Biochemist: A tryptophan sits in a loop of this target, an MmcQ/YjbR family DNA-binding protein from an Acidobacteriota bacterium, with strands and a phenylalanine-bearing loop making up more of the site.

The target sequence is MGGSRFHEPMGGCSGRRALRHTAYQAGLTTRHGEVQDLLRDLPGILEKPLWGGLTYRYRDRVVFVLTRRARSILLEMKLTEFEADAALRLPGVRPHSFTRLARTGWIGLSITATTPLSRVSDLVDRSYELRVESSSPI

The starting minibinder is MSRSEELIRLARELYRSMREFAQLLDRLPPDEELDDDEENLYWEFFLPFRRFRRLGGDPSRFSEEKFEEMRAAFLRAREHYLRNQ

Predicted structure:
């Protein structure tokens, strides 16, 4: 028994839903590239893919992890314990899921197409300063 | 690459990372913080582990003897993770 090889025509409602999904994903792709550019521009940062995401390393130490998800982008970074606690009040910020890292200030920021880039850059800059200073000989 | 093939490849790569990380956790007191080198080892384990889980992978479902060591390492790492909640 041969099955039909022809796809049925899309209905008007299905077409509009597909167009909205495509537009959202394009916006998310753009935001992902913007965050990548922000991270790549940091002095001494090297981007290295690793299975589930992109790692950003300073002197071979992971300082940021960027993961594309279906409806968001997850950016993971380390702050001081105090700053991480304050950051938890921001939309999309959660402690890292592994308690040992969360206790030392690791957080995750969930980024959507509408997340202000200034929020991303403010947290990134603070984390970068922390990690660079902790790695500098003095 | 099919989902099953990716899961098998990820399981093989995870074996080394899970074993190394589980050995680290066996040496550390449960409440001791990781230093920077130990954090790097964590990420080398966690990123492929998180992807494996997202693809629907479950190491406890490996039934072949050649994966028993990997399953034990995963369960040991999970046990330490849960104890540190």
């Amino acid at each position: 028994m041969g099955g039909s090889r022809f796809h049925e025509p899309m209905g008007g409602c299905s077409g509009r839903r597909a167009l909205r999904h495509t537009a959202y994903q394009a916006g998310l792709t753009t935001r992902h590239g913007e965050v990548q550019d922000l991270l790549r521009d940091l002095p001494g940062i090297l981007e290295k893919p690793l299975w589930g995401g992109l790692t950003y390393r300073y002197r071979d130490r992971v300082v940021f992890v960027l993961t594309r998800r279906a409806r968001s982008i997850l950016l993971e970074m380390k702050l001081t314990e105090f700053e991480a606690d304050a950051a938890l009040r921001l939309p999309g910020v959660r402690p890292h899921s592994f308690t040992r890292l969360a206790r030392t200030g690791w957080i995750g920021l969930s980024i959507t197409a509408t997340t202000p880039l200034s929020r991303v850059s403010d947290l990134v800059d603070r984390s970068y300063e922390l990690r660079v200073e902790s790695s500098s000989p003095i | 690459m099919s989902r099953s093939e990716e899961l098998i490849r990820l399981a093989r790569e995870l074996y080394r990372s899970m074993r190394e990380f589980a050995q680290l956790l066996d040496r550390l007191p449960p409440d001791e913080e990781l230093d920077d080198d130990e954090e790097n080892l964590y990420w080398e384990f966690f990123l492929p582990f998180r992807r494996f889980r997202r693809l629907g992978g479950d190491p406890s479902r490996f039934s072949e003897e050649k994966f028993e060591e990997m399953r034990a390492a995963f369960l040991r790492a999970r046990e330490h993770y849960l104890r540190n909640q």

How do they meet?

Structural biologist: Every structure and binding effect here is predicted by computation, not measured in a laboratory. The binder has three helices, and the second runs across the target's strands and reaches that tryptophan, Trp51. Each step mutates the binder and is compared with the baseline, the best design so far.

Biochemist: What does Leu47His do, in helix 2?

Structural biologist: It ranks worse, so leucine stays. Leucine rests against the target's Leu50 and Val65. Histidine hydrogen-bonds to the backbone of target Leu50 and Trp51 but leaves Val65, and helix 1 loses touch with Trp51. The new bonds may not repay putting a polar ring on a greasy patch.

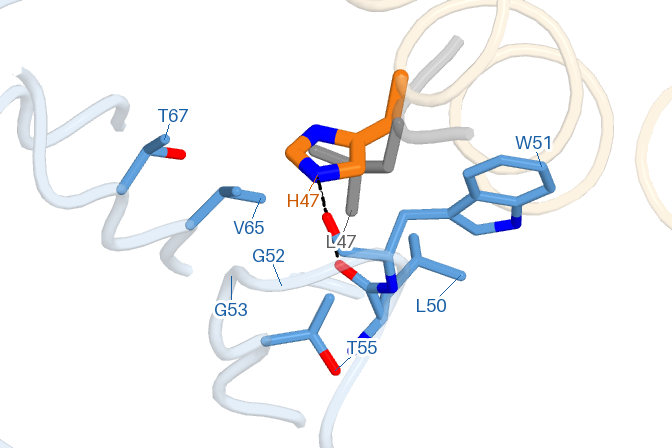
Leu47His near target Leu50, Trp51 and Val65, with the old side chain gray, the new one orange and target residues blue. Throughout, dashed lines are the polar contacts of just the one model drawn; the description keeps to bonds found in a majority of the models.

Biochemist: And Asp26Asn, in helix 1?

Structural biologist: That is predicted to boost binding greatly, and it becomes the baseline. Aspartate has no steady partner, whereas asparagine lies against target Phe98 and Thr99 and hydrogen-bonds to the Thr99 backbone. Binder Leu25 also reaches Phe98, although Arg9, Leu10 and Glu13 lose Trp51. A neutral amide is probably easier to tuck against this loop than a charge.

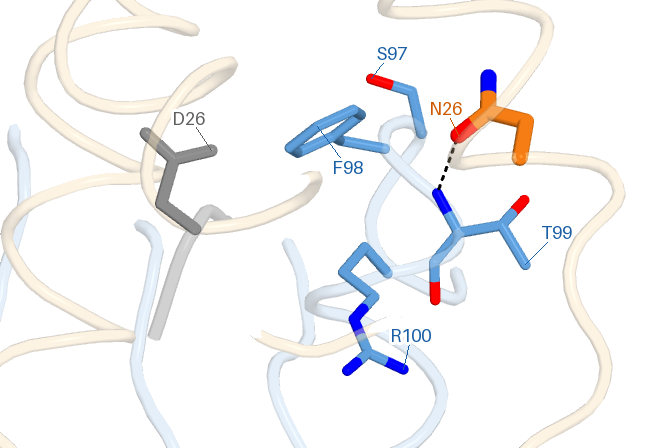
Asp26Asn beside target Phe98, Thr99 and Arg100, with the old binder laid onto the new pose.

Biochemist: What about Glu32Asp, in the loop after helix 1?

Structural biologist: It ranks about the same, and glutamate remains. Neither acid holds a steady contact with the target, so shortening the side chain seems to have little to disturb.

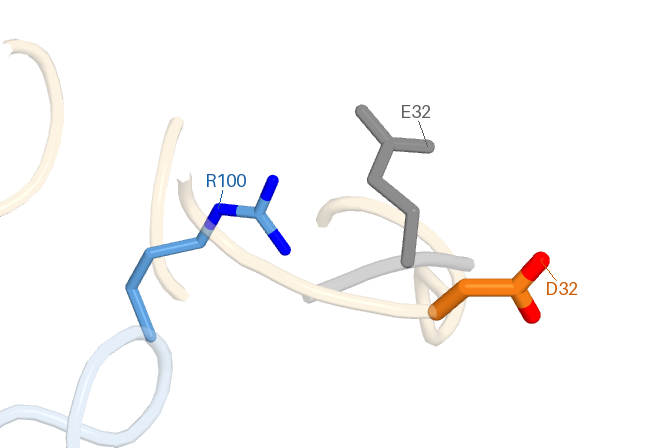
Glu32Asp with target Arg100.

Biochemist: Back in helix 2, how does Asn40Gln fare?

Structural biologist: It is expected to help, and joins Asn26 in the baseline. Asparagine hydrogen-bonds to the backbone of target Asp60 and Val62. Glutamine keeps the Val62 bond and trades the other for packing against target Arg61. Its extra methylene may let it lie along the arginine while the amide still reaches the strand.

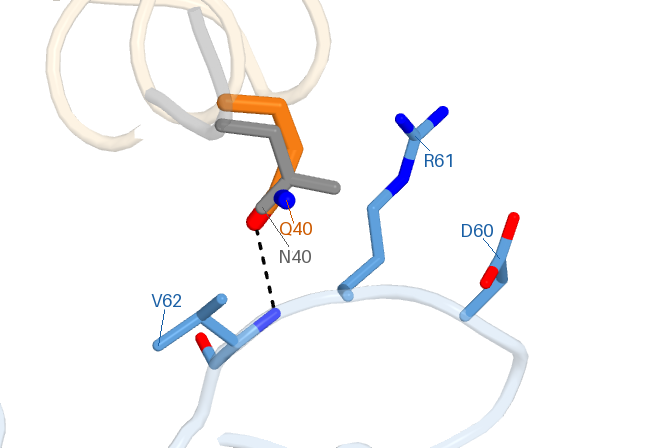
Asn40Gln with target Asp60, Arg61 and Val62.

Biochemist: What happens with Pro48Arg, in the same helix?

Structural biologist: It is predicted to destabilize the complex severely and is dropped. Arginine touches target Trp51, as proline does, but the pose shifts. Helix 1 regains Trp51 while binder Asn26 loses Phe98 and Thr99. Proline may shape helix 2 so that both ends of the site can be reached together.

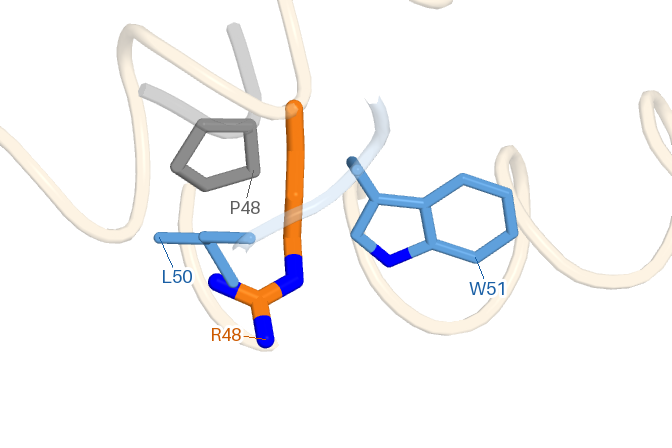
Pro48Arg beside target Leu50 and Trp51.

Biochemist: And the binder's Arg51Tyr?

Structural biologist: No real change is predicted, so arginine stays. Both side chains lie against target Trp51 and Gly52, suggesting that a flat ring can stand in for arginine there. Elsewhere, the backbone of binder Pro29 gains a hydrogen bond to target Arg103, while binder Arg54 and Phe62 lose their contacts.

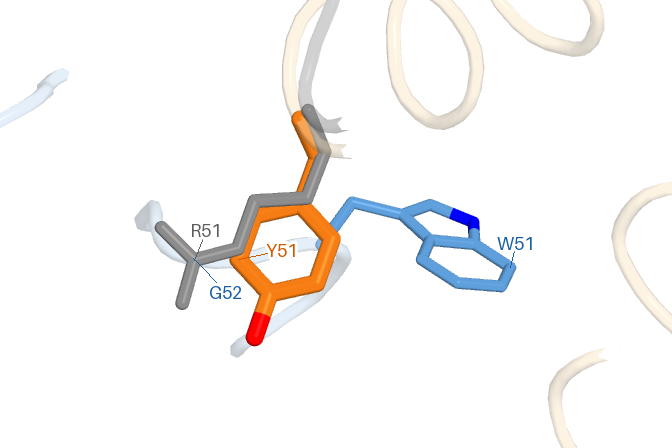
The binder's Arg51Tyr with target Trp51 and Gly52.

Biochemist: How about Trp43Met, also in helix 2?

Structural biologist: This is expected to hurt, and tryptophan is retained. Its ring spans target Val62, Val65, Glu76, His96, Leu101 and Trp106. Methionine reaches only Val62, Leu101 and Trp106. It suits the hydrophobic surroundings, but is probably too slender to cover so broad a surface.

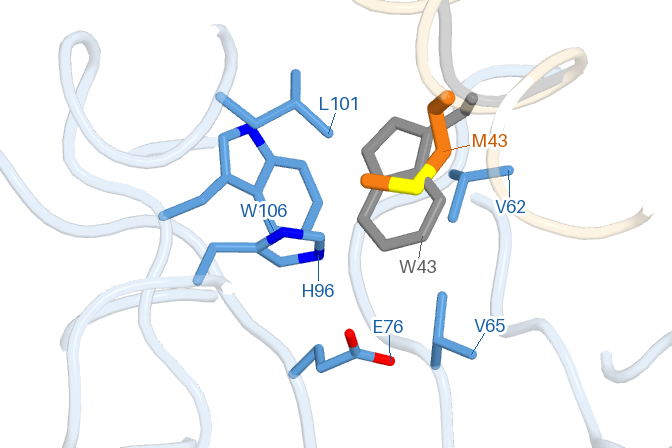
Trp43Met among target Val62, Val65, Glu76, His96, Leu101 and Trp106.

Biochemist: What comes of Leu28Trp, in the first loop?

Structural biologist: It ranks far worse, leaving the baseline unchanged. The leucine's backbone hydrogen-bonds to target Arg103. With tryptophan that bond is gone, and the residue only grazes target Arg100. Since the bond belongs to the backbone, the bulky ring may act by changing how the loop sits.

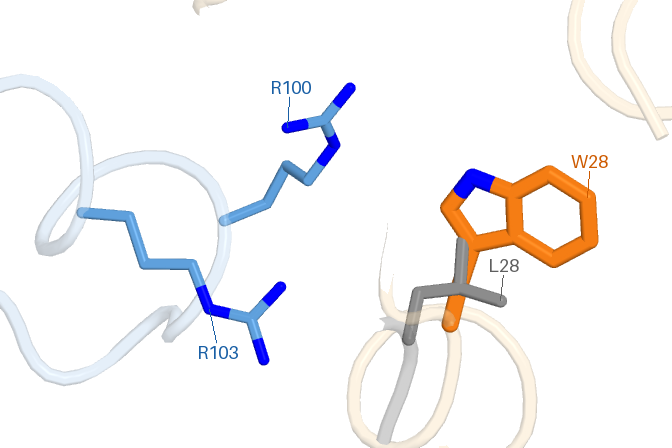
Leu28Trp near target Arg100 and Arg103.

Biochemist: Returning to position 48, what does Pro48Val do?

Structural biologist: It is predicted to diminish binding sharply, so proline stays. Valine still meets target Trp51, though binder Phe62 no longer does. A small hydrophobic residue fares poorly just as a long charged one does, which points to proline's backbone geometry as the likely requirement.

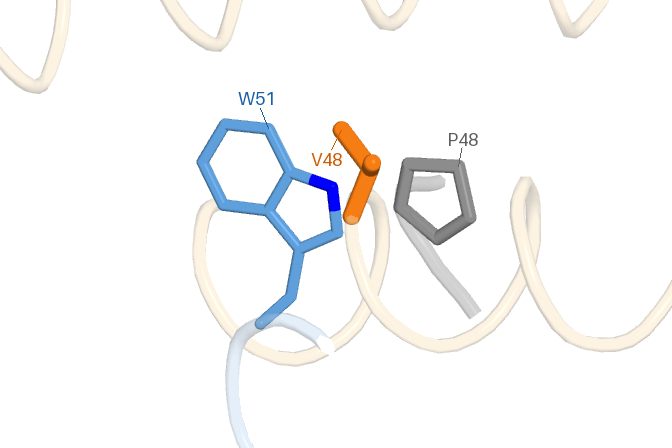
Pro48Val against target Trp51.

Biochemist: And Arg50Lys, further along the binder's helix 2?

Structural biologist: That is expected to hurt badly and is not kept. Both residues form a salt bridge with target Glu76, and lysine even avoids arginine's closeness to the like-charged target Arg69. The contacts therefore don't explain the loss. Arginine's broad guanidinium group may pair with the glutamate better than a single amine can.

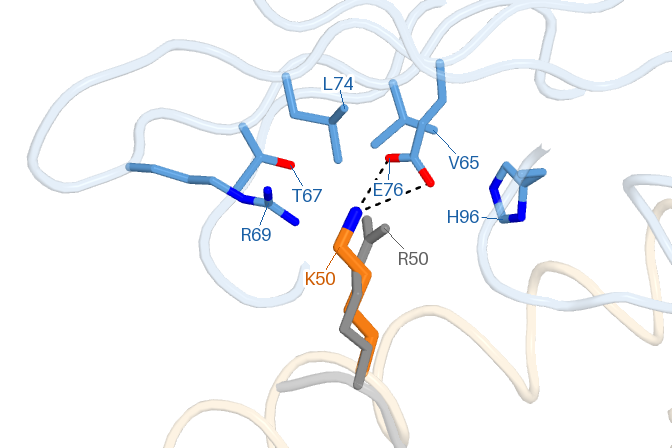
The binder's Arg50Lys with target Thr67, Arg69 and Glu76.

Biochemist: What about Glu39Trp, early in that helix?

Structural biologist: It ranks far worse, and glutamate stays. Glutamate forms salt bridges with target Lys78 and Arg131, and both hydrogen-bonds to and rests against target Trp106. With tryptophan, no reliable binding pose emerges, so its contacts can't be described. Presumably a large neutral ring cannot replace an acid between those positive charges.

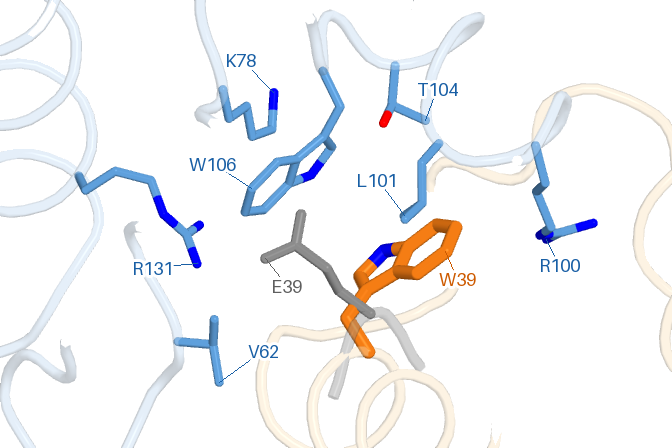
Glu39Trp with target Lys78, Trp106 and Arg131.

Biochemist: In helix 1, how does Leu25Ile compare?

Structural biologist: It ranks level with the baseline and isn't adopted. Isoleucine keeps leucine's contact with target Phe98 and adds target Arg100, whose backbone now hydrogen-bonds to binder Asn26. These additions bring no evident gain, and either branched shape seems to fit.

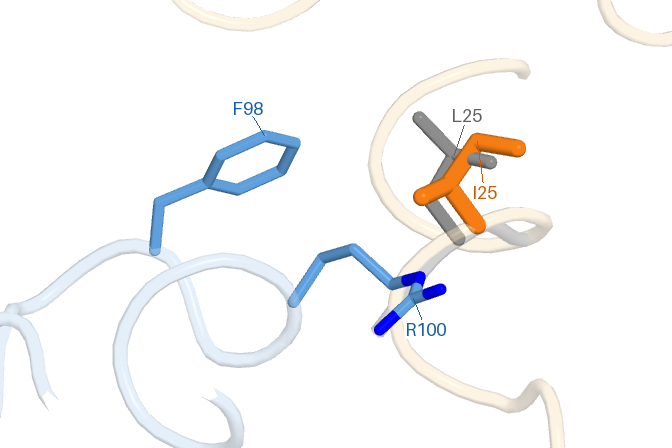
Leu25Ile beside target Phe98 and Arg100.

Biochemist: And Leu25Trp?

Structural biologist: It is predicted to destabilize the complex strongly, so leucine remains. Tryptophan touches target Phe98 and Arg100, just as isoleucine does, while far away binder Arg51 loses target Gly52. The local partners don't account for the difference, but the large ring may crowd this spot and nudge the binder.

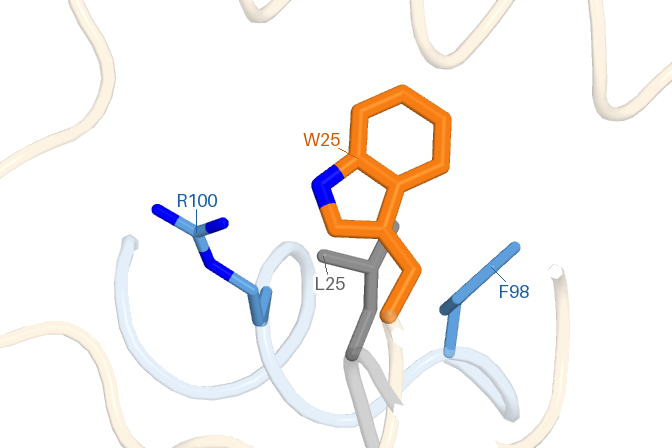
Leu25Trp beside target Phe98 and Arg100.

Biochemist: Moving to helix 3, what does Met70Tyr do?

Structural biologist: It is expected to hurt a great deal and is set aside. Tyrosine meets target Trp51, as methionine does, but binder Phe62 and Lys66 both lose that tryptophan. Binder Arg50 gains a hydrogen bond to target Thr67, evidently too little to compensate. Flexible methionine may leave room for its neighbors where a rigid ring does not.

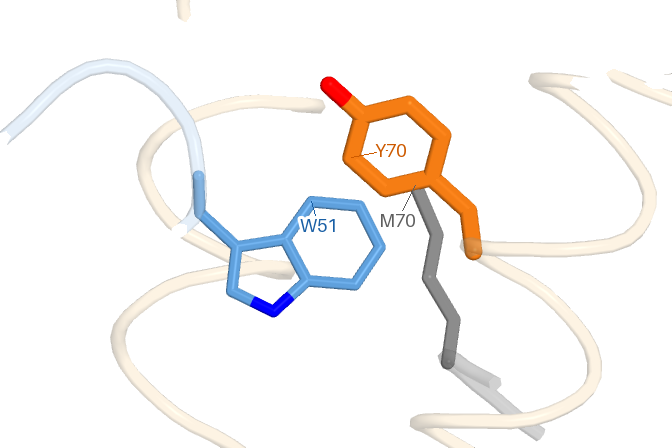
Met70Tyr with target Trp51.

Biochemist: What about the binder's Glu69Val, next door?

Structural biologist: That ranks far worse, so glutamate is kept. Glutamate lies against target Trp51, while valine has no lasting target contact, and binder Pro30 also loses target Arg103. Valine may be too short, and its branching near the backbone is generally unfavorable in a helix.

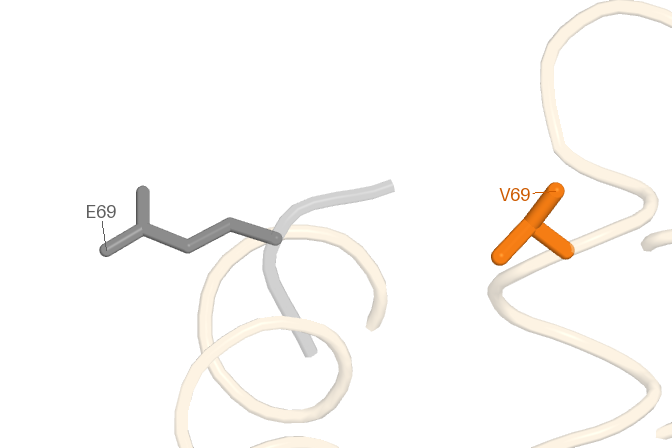
The binder's Glu69Val, with the old binder laid onto the new pose and no target residue close enough to draw.

Biochemist: And Lys66Gln, in the same helix?

Structural biologist: It is predicted to diminish binding greatly, and lysine stays. Lysine rests on target Trp51, which glutamine only brushes. Binder Gln40 gains a hydrogen bond to the target's Asp60 backbone, but binder Asn26 loses Phe98. Lysine's longer, positively charged chain may suit the aromatic ring better.

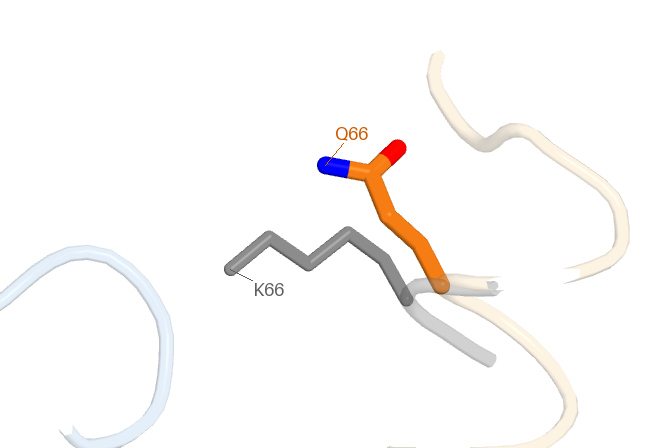
Lys66Gln, with the old binder laid onto the new pose and no target residue near enough to show.

Biochemist: Back in helix 1, how does Leu25Ala fare?

Structural biologist: Predicted binding is essentially unchanged, and the baseline stands. Even alanine touches target Phe98, and binder Tyr81 picks up target Arg100. Taken with isoleucine and tryptophan, this suggests that the position tolerates small and medium side chains but not great bulk.

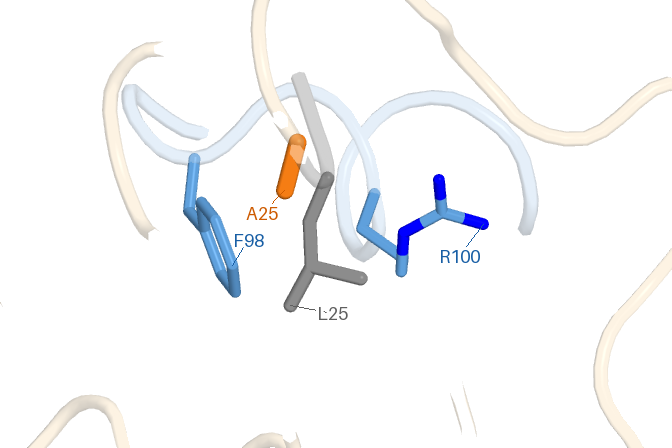
Leu25Ala beside target Phe98 and Arg100.

Biochemist: What does Pro30Gly do, in the first loop?

Structural biologist: It ranks about the same, so proline remains. Proline sits against target Arg103, while glycine only skims Arg100 and Arg103. Binder Glu33 gains a salt bridge with target Lys78. Either that offsets the loss or this proline contributes little.

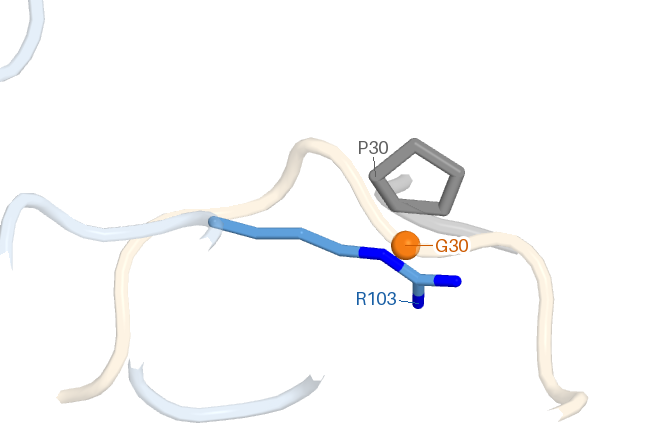
Pro30Gly near target Arg103.

Biochemist: Which design comes out best overall?

Structural biologist: The one carrying Asp26Asn and Asn40Gln. It ranks far better than the start, and its interface is predicted with confidence.

Its sequence is MSRSEELIRLARELYRSMREFAQLLNRLPPDEELDDDEEQLYWEFFLPFRRFRRLGGDPSRFSEEKFEEMRAAFLRAREHYLRNQ

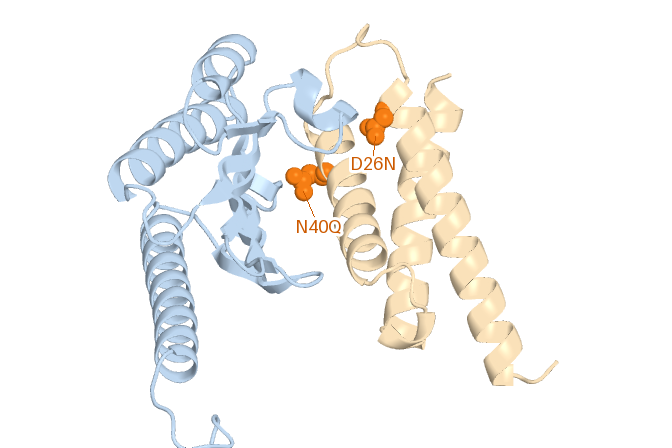
The whole final complex, with the target pale blue, the binder pale orange and the side chains changed by Asp26Asn and Asn40Gln as orange spheres.

Biochemist: So what does this target want from a binder?

Structural biologist: The predictions favor a helix 2 with an acid at 39 for target Lys78 and Arg131, a broad aromatic at 43 over the hydrophobic patch, and arginine at 50 for target Glu76. They also favor glutamine at 40 beside target Arg61 and Val62, leucine over histidine at 47, and proline at 48.

At one end of the site, they favor a neutral amide at binder position 26 against target Phe98 and Thr99. At the other, they favor long, flexible side chains around target Trp51, namely binder Lys66, Glu69 and Met70. Binder positions 30, 32 and 51 tolerate the substitutions tried, and 25 accepts alanine or isoleucine.

They argue against tryptophan at 25, 28 or 39, tyrosine at 70, and shorter side chains at 66 or 69. Keeping a contact is no guarantee either, since lysine at 50 and valine at 48 both retain their partners yet rank far worse.